The target was a bacterial nucleotidyltransferase domain-containing protein.

Target sequence: MPELQVEPKDLRIIQRILRTLVPGMEVWAFGSRVHGENLKPFSDLDLVVISPVPLPCLQMLDLKEAFTESDLPFKVDLLDWSTLGESFRKKIAQSYLVVQLS

Starting nanobody, numbered sequentially along the chain: QVQLVESGGGLVQAGGSLRLSCTASGYTLSRSRNAWYRQAPGKERELVAAIHGKGKTVYADSVKGRFTISRDNTKNTVSLQMDSLKPEDTAVYYCNAFRYDIRDDELLDFWGQGTQVTVSS

The two are predicted to dock like this:
Amino acid sequence: MPELQVEPKDLRIIQRILRTLVPGMEVWAFGSRVHGENLKPFSDLDLVVISPVPLPCLQMLDLKEAFTESDLPFKVDLLDWSTLGESFRKKIAQSYLVVQLS
Amino acid sequence: QVQLVESGGGLVQAGGSLRLSCTASGYTLSRSRNAWYRQAPGKERELVAAIHGKGKTVYADSVKGRFTISRDNTKNTVSLQMDSLKPEDTAVYYCNAFRYDIRDDELLDFWGQGTQVTVSS
């Protein structure tokens, strides 16, 4: 299985934020840091929280703020699975890595 | 020790106004995002309004245009101005201060005891 294309120190930051702000929720990475195409050092990290219902808006905002204030050298784009269209869900499911298990 | 104390609740007729206040001791509110939640009997607690540490505001759809959240940093107080009140706004209203400090790995989540708002027809 391919590994998420981030530095180990950055992975630890990502995992700490997710464990703290979305504990017990499954989170996937997708996009260029998963498949490697057109990957650049500053490429965004695409994450989706695999939620059965829409996440509370403040939980999502708190999560985004934590990533913005972190020492990560790239932006993190956060999505809520429950709000995505079926077509986009299928595309994400074709190529992803699990960053946090439920 | 951190305390959040709500005030300004009461009984009001539909169409009326109330202003809720929440004053913090032992903690500086501007360091956190501050929110008002409410809980009606038999329902789950729901977000009403929030103000981010940098001043951005968020409102529940059911209160947009009627409620205004604000923070006075000199008084360490967050307020909720509630206009055009409806019977469905009847609930206990709670003040919340929340911050995740990534550098210290510290989660702060403080709640007040709540204040009753009752809107009669």
């Amino acid at each position: 299985m391919p590994e998420l294309q981030v530095e180990p120190k950055d992975l630890r930051i990502i995992q700490r934020i997710l464990r703290t702000l979305v504990p017990g929720m499954e989170v996937w990475a997708f996009g260029s840091r998963v498949h490697g195409e057109n990957l650049k050092p500053f490429s965004d990290l695409d994450l989706v929280v695999i939620s059965p219902v829409p996440l509370p808006c403040l939980q999502m905002l708190d999560l985004k703020e934590a990533f913005t204030e972190s020492d990560l050298p790239f932006k993190v784009d956060l999505l809520d699975w429950s709000t995505l269209g079926e077509s986009f869900r299928k595309k994400i499911a074709q190529s992803y890595l699990v960053v946090q298990l439920s | 020790q951190v305390q959040l104390v709500e005030s300004g609740g009461g009984l009001v007729q539909a169409g009326g106004s109330l202003r809720l206040s929440c004053t913090a001791s032992g903690y500086t509110l501007s360091r956190s995002r501050n929110a008002w939640y409410r809980q009606a009997p038999g329902k789950e607690r729901e977000l009403v309004a929030a103000i981010h540490g940098k001043g951005k505001t968020v409102y529940a759809d059911s209160v947009k245009g009627r409620f205004t959240i604000s923070r006075d940093n000199t008084k360490n107080t967050v307020s909720l101005q509630m206009d055009s009140l409806k019977p469905e706004d009847t609930a206990v209203y709670y003040c919340n201060a929340f911050r995740y400090d990534i550098r210290d790995d510290e989660l702060l989540d403080f709640w007040g005891q709540g204040t009753q708002v009752t809107v009669s027809s």

All structures and outcomes came from comparing computer predictions of the complex, and none was measured.

The first design, with R33M, R99H and Y100F, was predicted to bind far more loosely than the starting nanobody, which remained the incumbent. The binder's Arg33, in CDR1, had lain against target Leu58 and formed a salt bridge with Asp62. In CDR3, Tyr100 had covered target Ile17, Thr20, Leu21 and Ala66, while binder Arg99 had no lasting partner. The variant could not be placed reliably on the target. Losing the salt bridge was a plausible cause, though the tyrosine hydroxyl went at the same time.

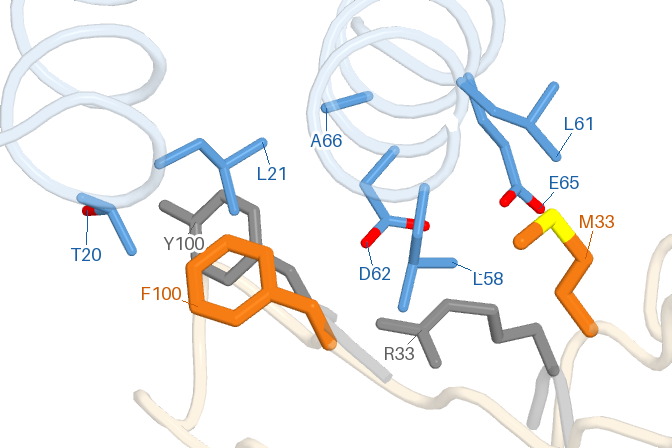
Y100F and R33M near target Thr20, Leu21, Leu58 and Asp62, with old side chains in gray, new ones in orange and target residues in blue. In every panel, a dashed line is a polar contact in that particular model; a bond that most other predictions lack is treated as absent in the text.

Given A35V and Y100W, the binder was expected to engage the target far less readily. Its Ala35, in CDR1, had only grazed target Leu58, whereas its Tyr100 was already seated against helical residues. No dependable binding mode emerged. Both edits added bulk, so crowding at either site may have been responsible.

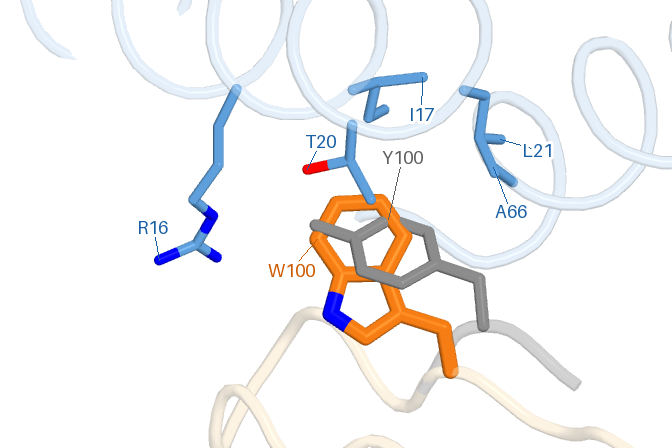
Y100W beside target Arg16, Ile17, Thr20, Leu21 and Ala66.

With A50R, F98Y and R99T, predicted binding fell steeply. The binder's Ala50, in CDR2, had rested on target Leu58, and Phe98, in CDR3, on target Leu21 and Asp62. A long, charged arginine seemed a poor substitute for a methyl group beside leucine, but the new complex was too uncertain to confirm this.

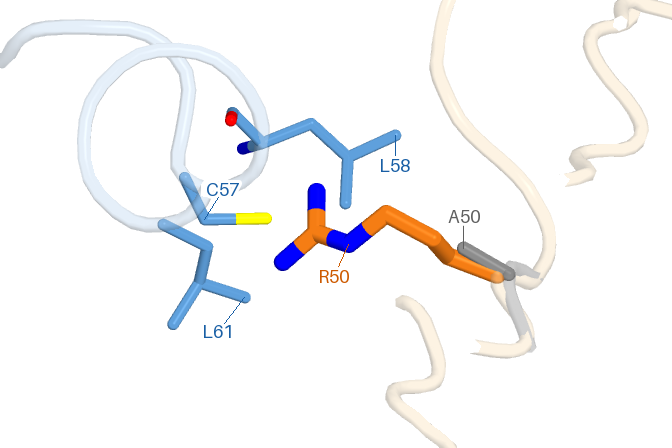
A50R laid onto the incumbent's pose, near target Cys57, Leu58 and Leu61.

F98Y with R99P amounted to a predicted setback. The nanobody adopted a different pose, in which Tyr98 left target Leu21 and Asp62 for Arg16, Ile17 and Thr20, hydrogen bonding to Arg16 and the Ile17 backbone. The backbone of binder Pro99 also bonded to target Arg16. Either the added hydroxyl or proline's rigidity could have prompted the move, and the new bonds apparently did not make up for the old fit.

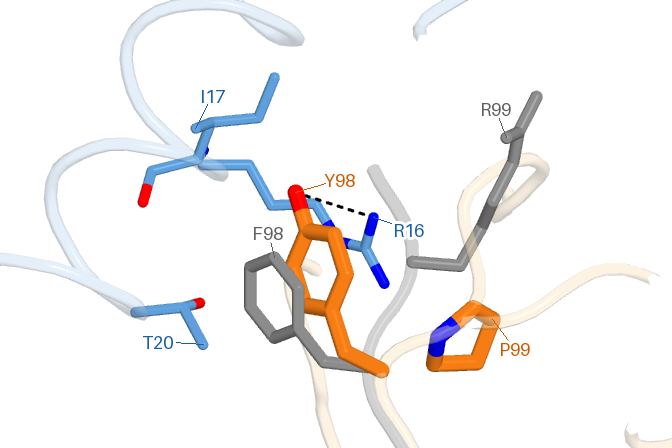
F98Y and R99P near target Arg16, Ile17 and Thr20, with the old binder laid onto the new pose.

As for K56Q and L107F, the modelled binder held the target about as tightly as the incumbent, and neither edit was kept. In CDR2, Gln56 gave up lysine's faint contact with target Leu61, while in CDR3, Phe107 sat on target Thr20 as leucine had. Binder Ile102 traded its backbone hydrogen bond to target Arg16 for packing, and binder Arg103 reached target Asp71 and the Glu69 backbone. These small shifts may have cancelled out.

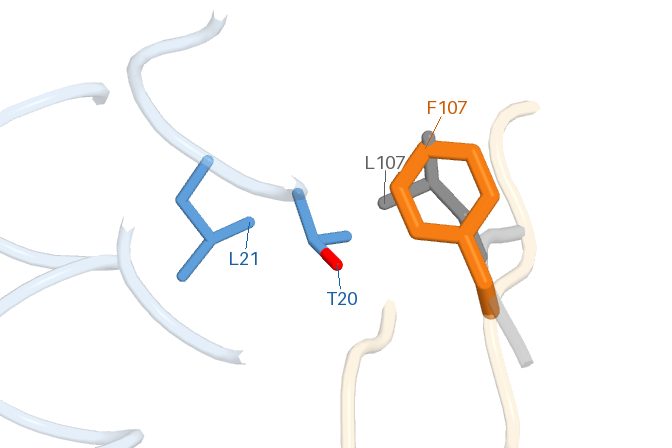
L107F next to target Thr20 and Leu21.

Carrying A35Y, F98P and L107F, the binder was predicted to associate far less readily. It found no well-defined position on the target. Since Phe107 had been tolerated in the previous design, suspicion fell on the other edits. Proline removed the ring that had met target Leu21 and Asp62, and tyrosine put a large side chain where alanine had sat near target Leu58.

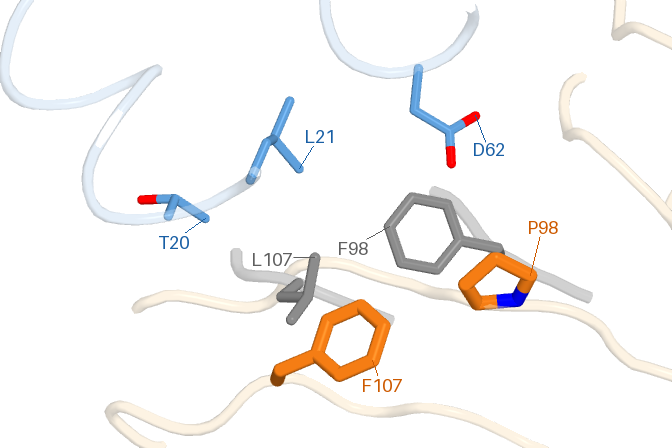
L107F and F98P superimposed on the incumbent's pose, with target Thr20, Leu21 and Asp62.

With R33K, A50N and D105A, computed binding dropped sharply, and the complex became uncertain. Lysine kept the charge of binder Arg33 but lacked its reach and its flat guanidinium group, which can make paired hydrogen bonds to a carboxylate like target Asp62. Asn50 brought a polar amide to the site facing target Leu58, and Ala105 removed a CDR3 acid that had lain against target Arg16. Any of these could have contributed.

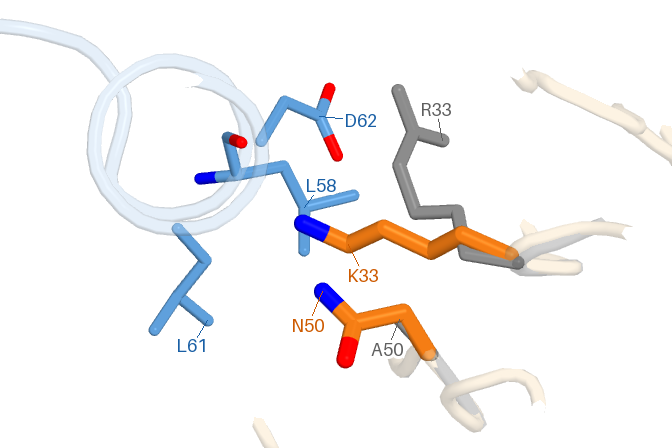
R33K and A50N laid onto the incumbent's pose, by target Leu58, Leu61 and Asp62.

The verdict on R33K with R99Q was a large predicted setback. Again no trustworthy pose appeared. Because the incumbent's Arg99 had no stable contact, this design pointed more directly at position 33, suggesting that positive charge alone did not satisfy target Asp62. An effect of Gln99 on the loop could not be excluded.

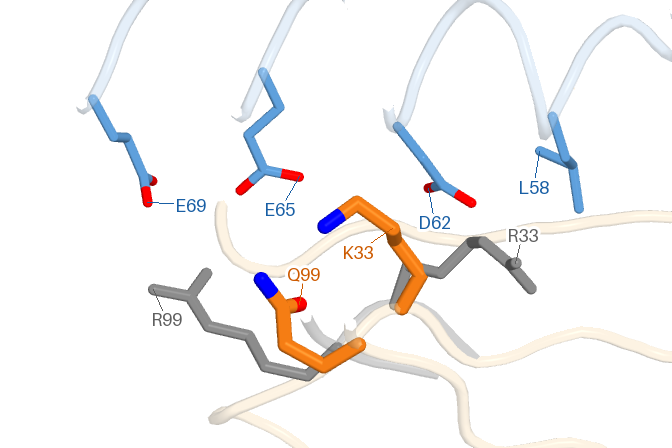
R33K and R99Q overlaid on the incumbent's pose, with target Leu58, Asp62, Glu65 and Glu69.

With K54E and F98A, the binder was expected to hold the target far more loosely. Its Lys54, in CDR2, had no regular partner, whereas Phe98 had spanned target Leu21 and Asp62. The variant's placement was unresolved. A gap left by the missing ring was the simplest reading, although adding an acid opposite an acidic target surface may also have hurt.

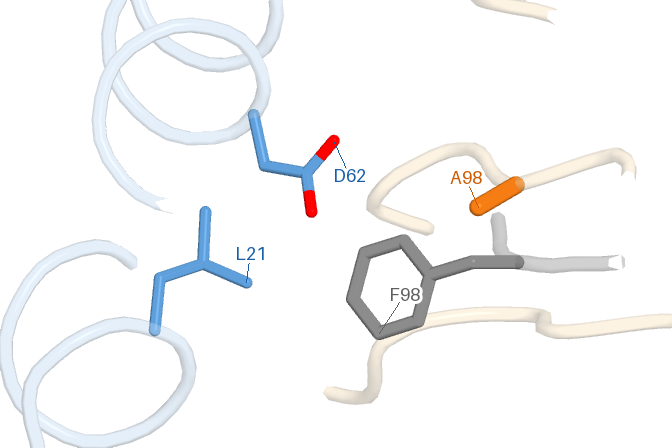
F98A beside target Leu21 and Asp62.

Given R33G, A50M and R99K, the binder was predicted to engage the target far less readily. Glycine removed the side chain that had touched target Leu58 and paired with Asp62, and Met50 added bulk next to that same leucine. The model offered no convincing complex, so the lost salt bridge and possible crowding could not be told apart.

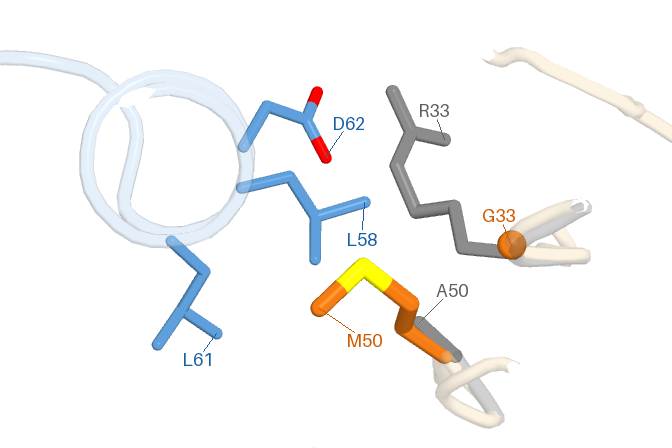
A50M and R33G laid onto the incumbent's pose, near target Leu58, Leu61 and Asp62.

After V58I and I102V, predicted binding rose greatly, and this design became the incumbent. In CDR2, Ile58 kept valine's light contacts with target Cys57 and Leu61 and also brushed target Leu58. In CDR3, Val102 retained the backbone hydrogen bond to target Arg16 and the packing against Ile17, but leaned on Ser70 in place of Glu69. The binder's Arg99 now formed salt bridges with target Glu65 and Glu69. Adding a carbon at one site and removing one at the other may have improved the seating, but neither edit could be credited alone.

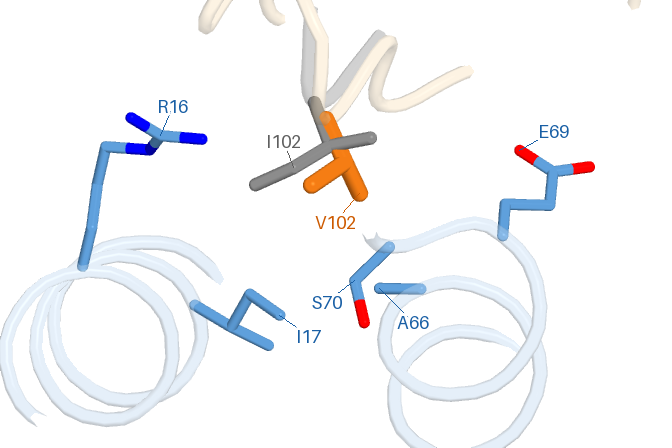
I102V among target Arg16, Ile17, Ala66, Glu69 and Ser70.

F98W with R99Y came out as a modelled setback. Binder Trp98 met target Leu21 and Asp62 as phenylalanine had, and binder Ile58 settled onto target Cys57 and Leu58. Tyr99, however, found no lasting partner, and the salt bridges to target Glu65 and Glu69 disappeared. Their loss may have mattered, or the larger ring at 98 may have fitted less well despite having the same neighbours.

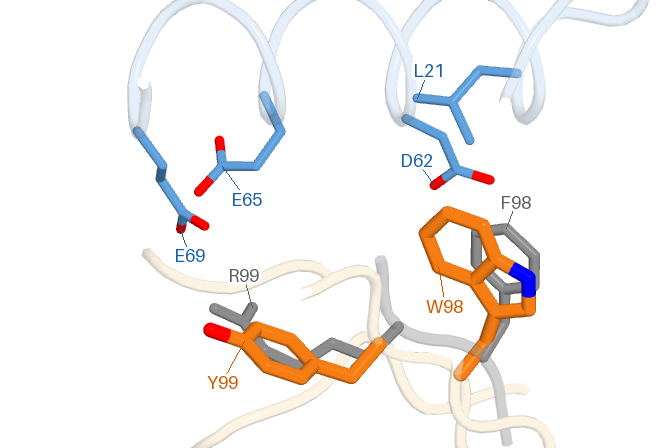
F98W and R99Y near target Leu21, Asp62, Glu65 and Glu69.

As for I58L and V102W, the binder was expected to hold the target more loosely than the incumbent did. Its Leu58 made the same faint contacts as isoleucine. Trp102 kept valine's contacts and spread onto target Ile13, Arg16 and Asp71. Elsewhere, binder Tyr37 reached target Leu58, binder Lys54 replaced Arg99 as the partner of target Glu69, and binder Tyr100 gained a hydrogen bond to target Thr20 but left Ala66. The added contacts did not explain the decline, though the bulky indole may have disturbed the seating.

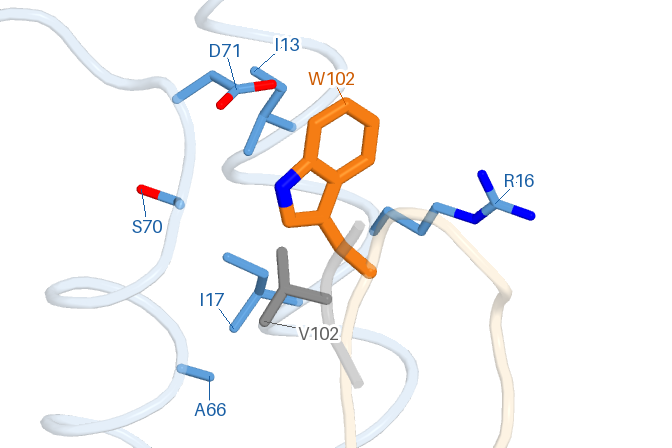
V102W beside target Ile13, Arg16, Ile17, Ser70 and Asp71.

Carrying H52N, Y100V and D105L, the binder was predicted to associate far less readily. In CDR2, Asn52 only skimmed target Glu65, which histidine had pressed against. Binder Val100 kept target Leu21 but lost Ile17, Thr20 and Ala66. Binder Leu105 still touched target Arg16 but lacked the salt bridge that aspartate made in the incumbent, and Val102's backbone bond to that arginine also went. Closer packing of binder Ile58 on target Cys57 and Leu61 apparently could not offset these losses along CDR3.

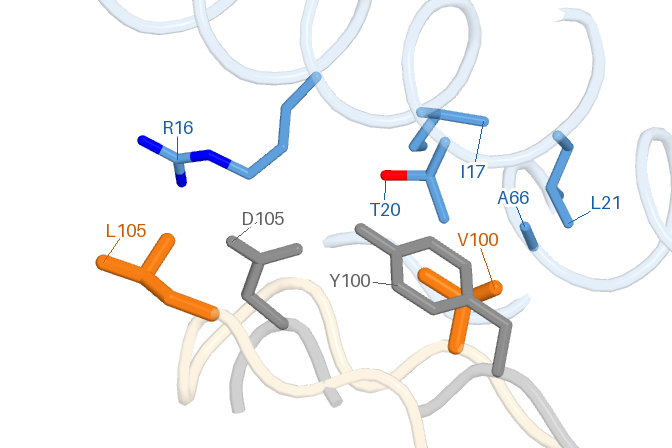
Y100V and D105L with target Arg16, Ile17, Thr20, Leu21 and Ala66.

With N34V, H52S and R99H, computed binding went up, and this design became the incumbent. Val34, in CDR1, had no regular target contact, like the asparagine before it. Binder Ser52 only grazed target Leu61 and Glu65, and binder His99 exchanged arginine's salt bridges for a light touch on target Glu69. Binder Ile58 closed onto target Cys57, while binder Tyr100 left target Ala66. These contacts did not account for the gain, which may have come from the shape of the loops. The salt bridges at 99 appeared dispensable, at least alongside these edits.

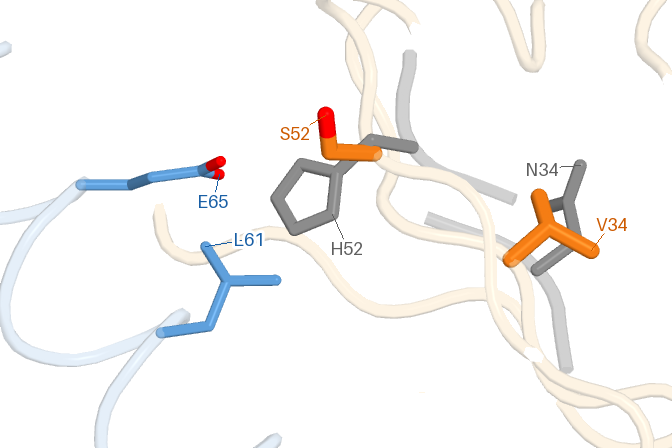
H52S and N34V, with target Leu61 and Glu65.

The result for R33D with D101S was a large predicted setback. Binder Arg33 had still rested on target Leu58 and paired with Asp62, while Asp101, in CDR3, had no stable partner. The variant could not be positioned with confidence. Placing an acid opposite target Asp62 probably turned attraction into repulsion, though Ser101 was not tested separately.

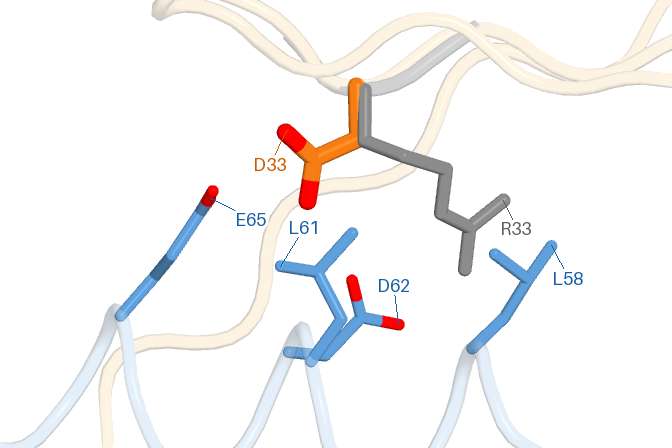
R33D overlaid on the incumbent's pose, near target Leu58, Leu61, Asp62 and Glu65.

The best design overall carried N34V, H52S, V58I, R99H and I102V. It was predicted to bind far better than the starting nanobody, and its interface was modelled with confidence.

Final sequence: QVQLVESGGGLVQAGGSLRLSCTASGYTLSRSRVAWYRQAPGKERELVAAISGKGKTIYADSVKGRFTISRDNTKNTVSLQMDSLKPEDTAVYYCNAFHYDVRDDELLDFWGQGTQVTVSS

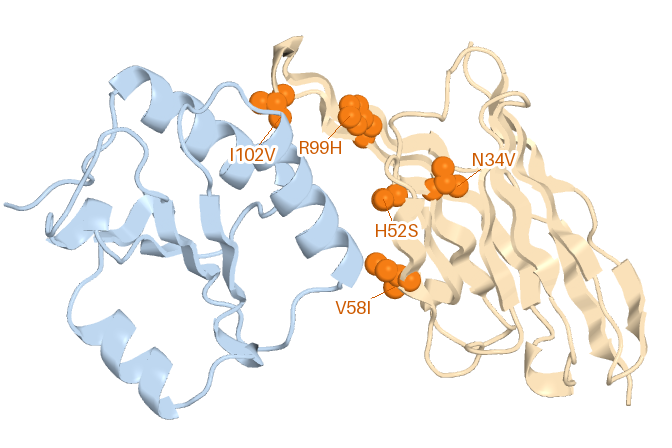
The whole final complex, with the target in pale blue, the binder in pale orange and the side chains that differ from the start as orange spheres.

The predictions favored a binder that covered the target's helical face with nonpolar side chains and met its acids with arginines. Binder Arg33, paired with target Asp62, appeared central, as did Phe98 on target Leu21 and Asp62, and Tyr100 across target Ile17, Thr20 and Leu21. Every design that changed one of these fared worse, although always alongside other edits. Framework Leu47 and the small Ala50 covered target Leu58, and binder Ile58 met target Cys57. A compact Val102 suited the space by target Ile17, Ala66 and Ser70, with its backbone bonded to Arg16. Binder Asp105 and Leu107 lay against target Arg16 and Thr20, and binder Arg31 and Arg103 formed salt bridges with target Glu69 and Asp71, respectively.

The models left room for change at binder positions 34, 52, 56, 99 and 107. They disfavored designs that replaced Arg33, even with lysine, removed or enlarged the rings at 98 and 100, or added bulk at 35, 50 or 102.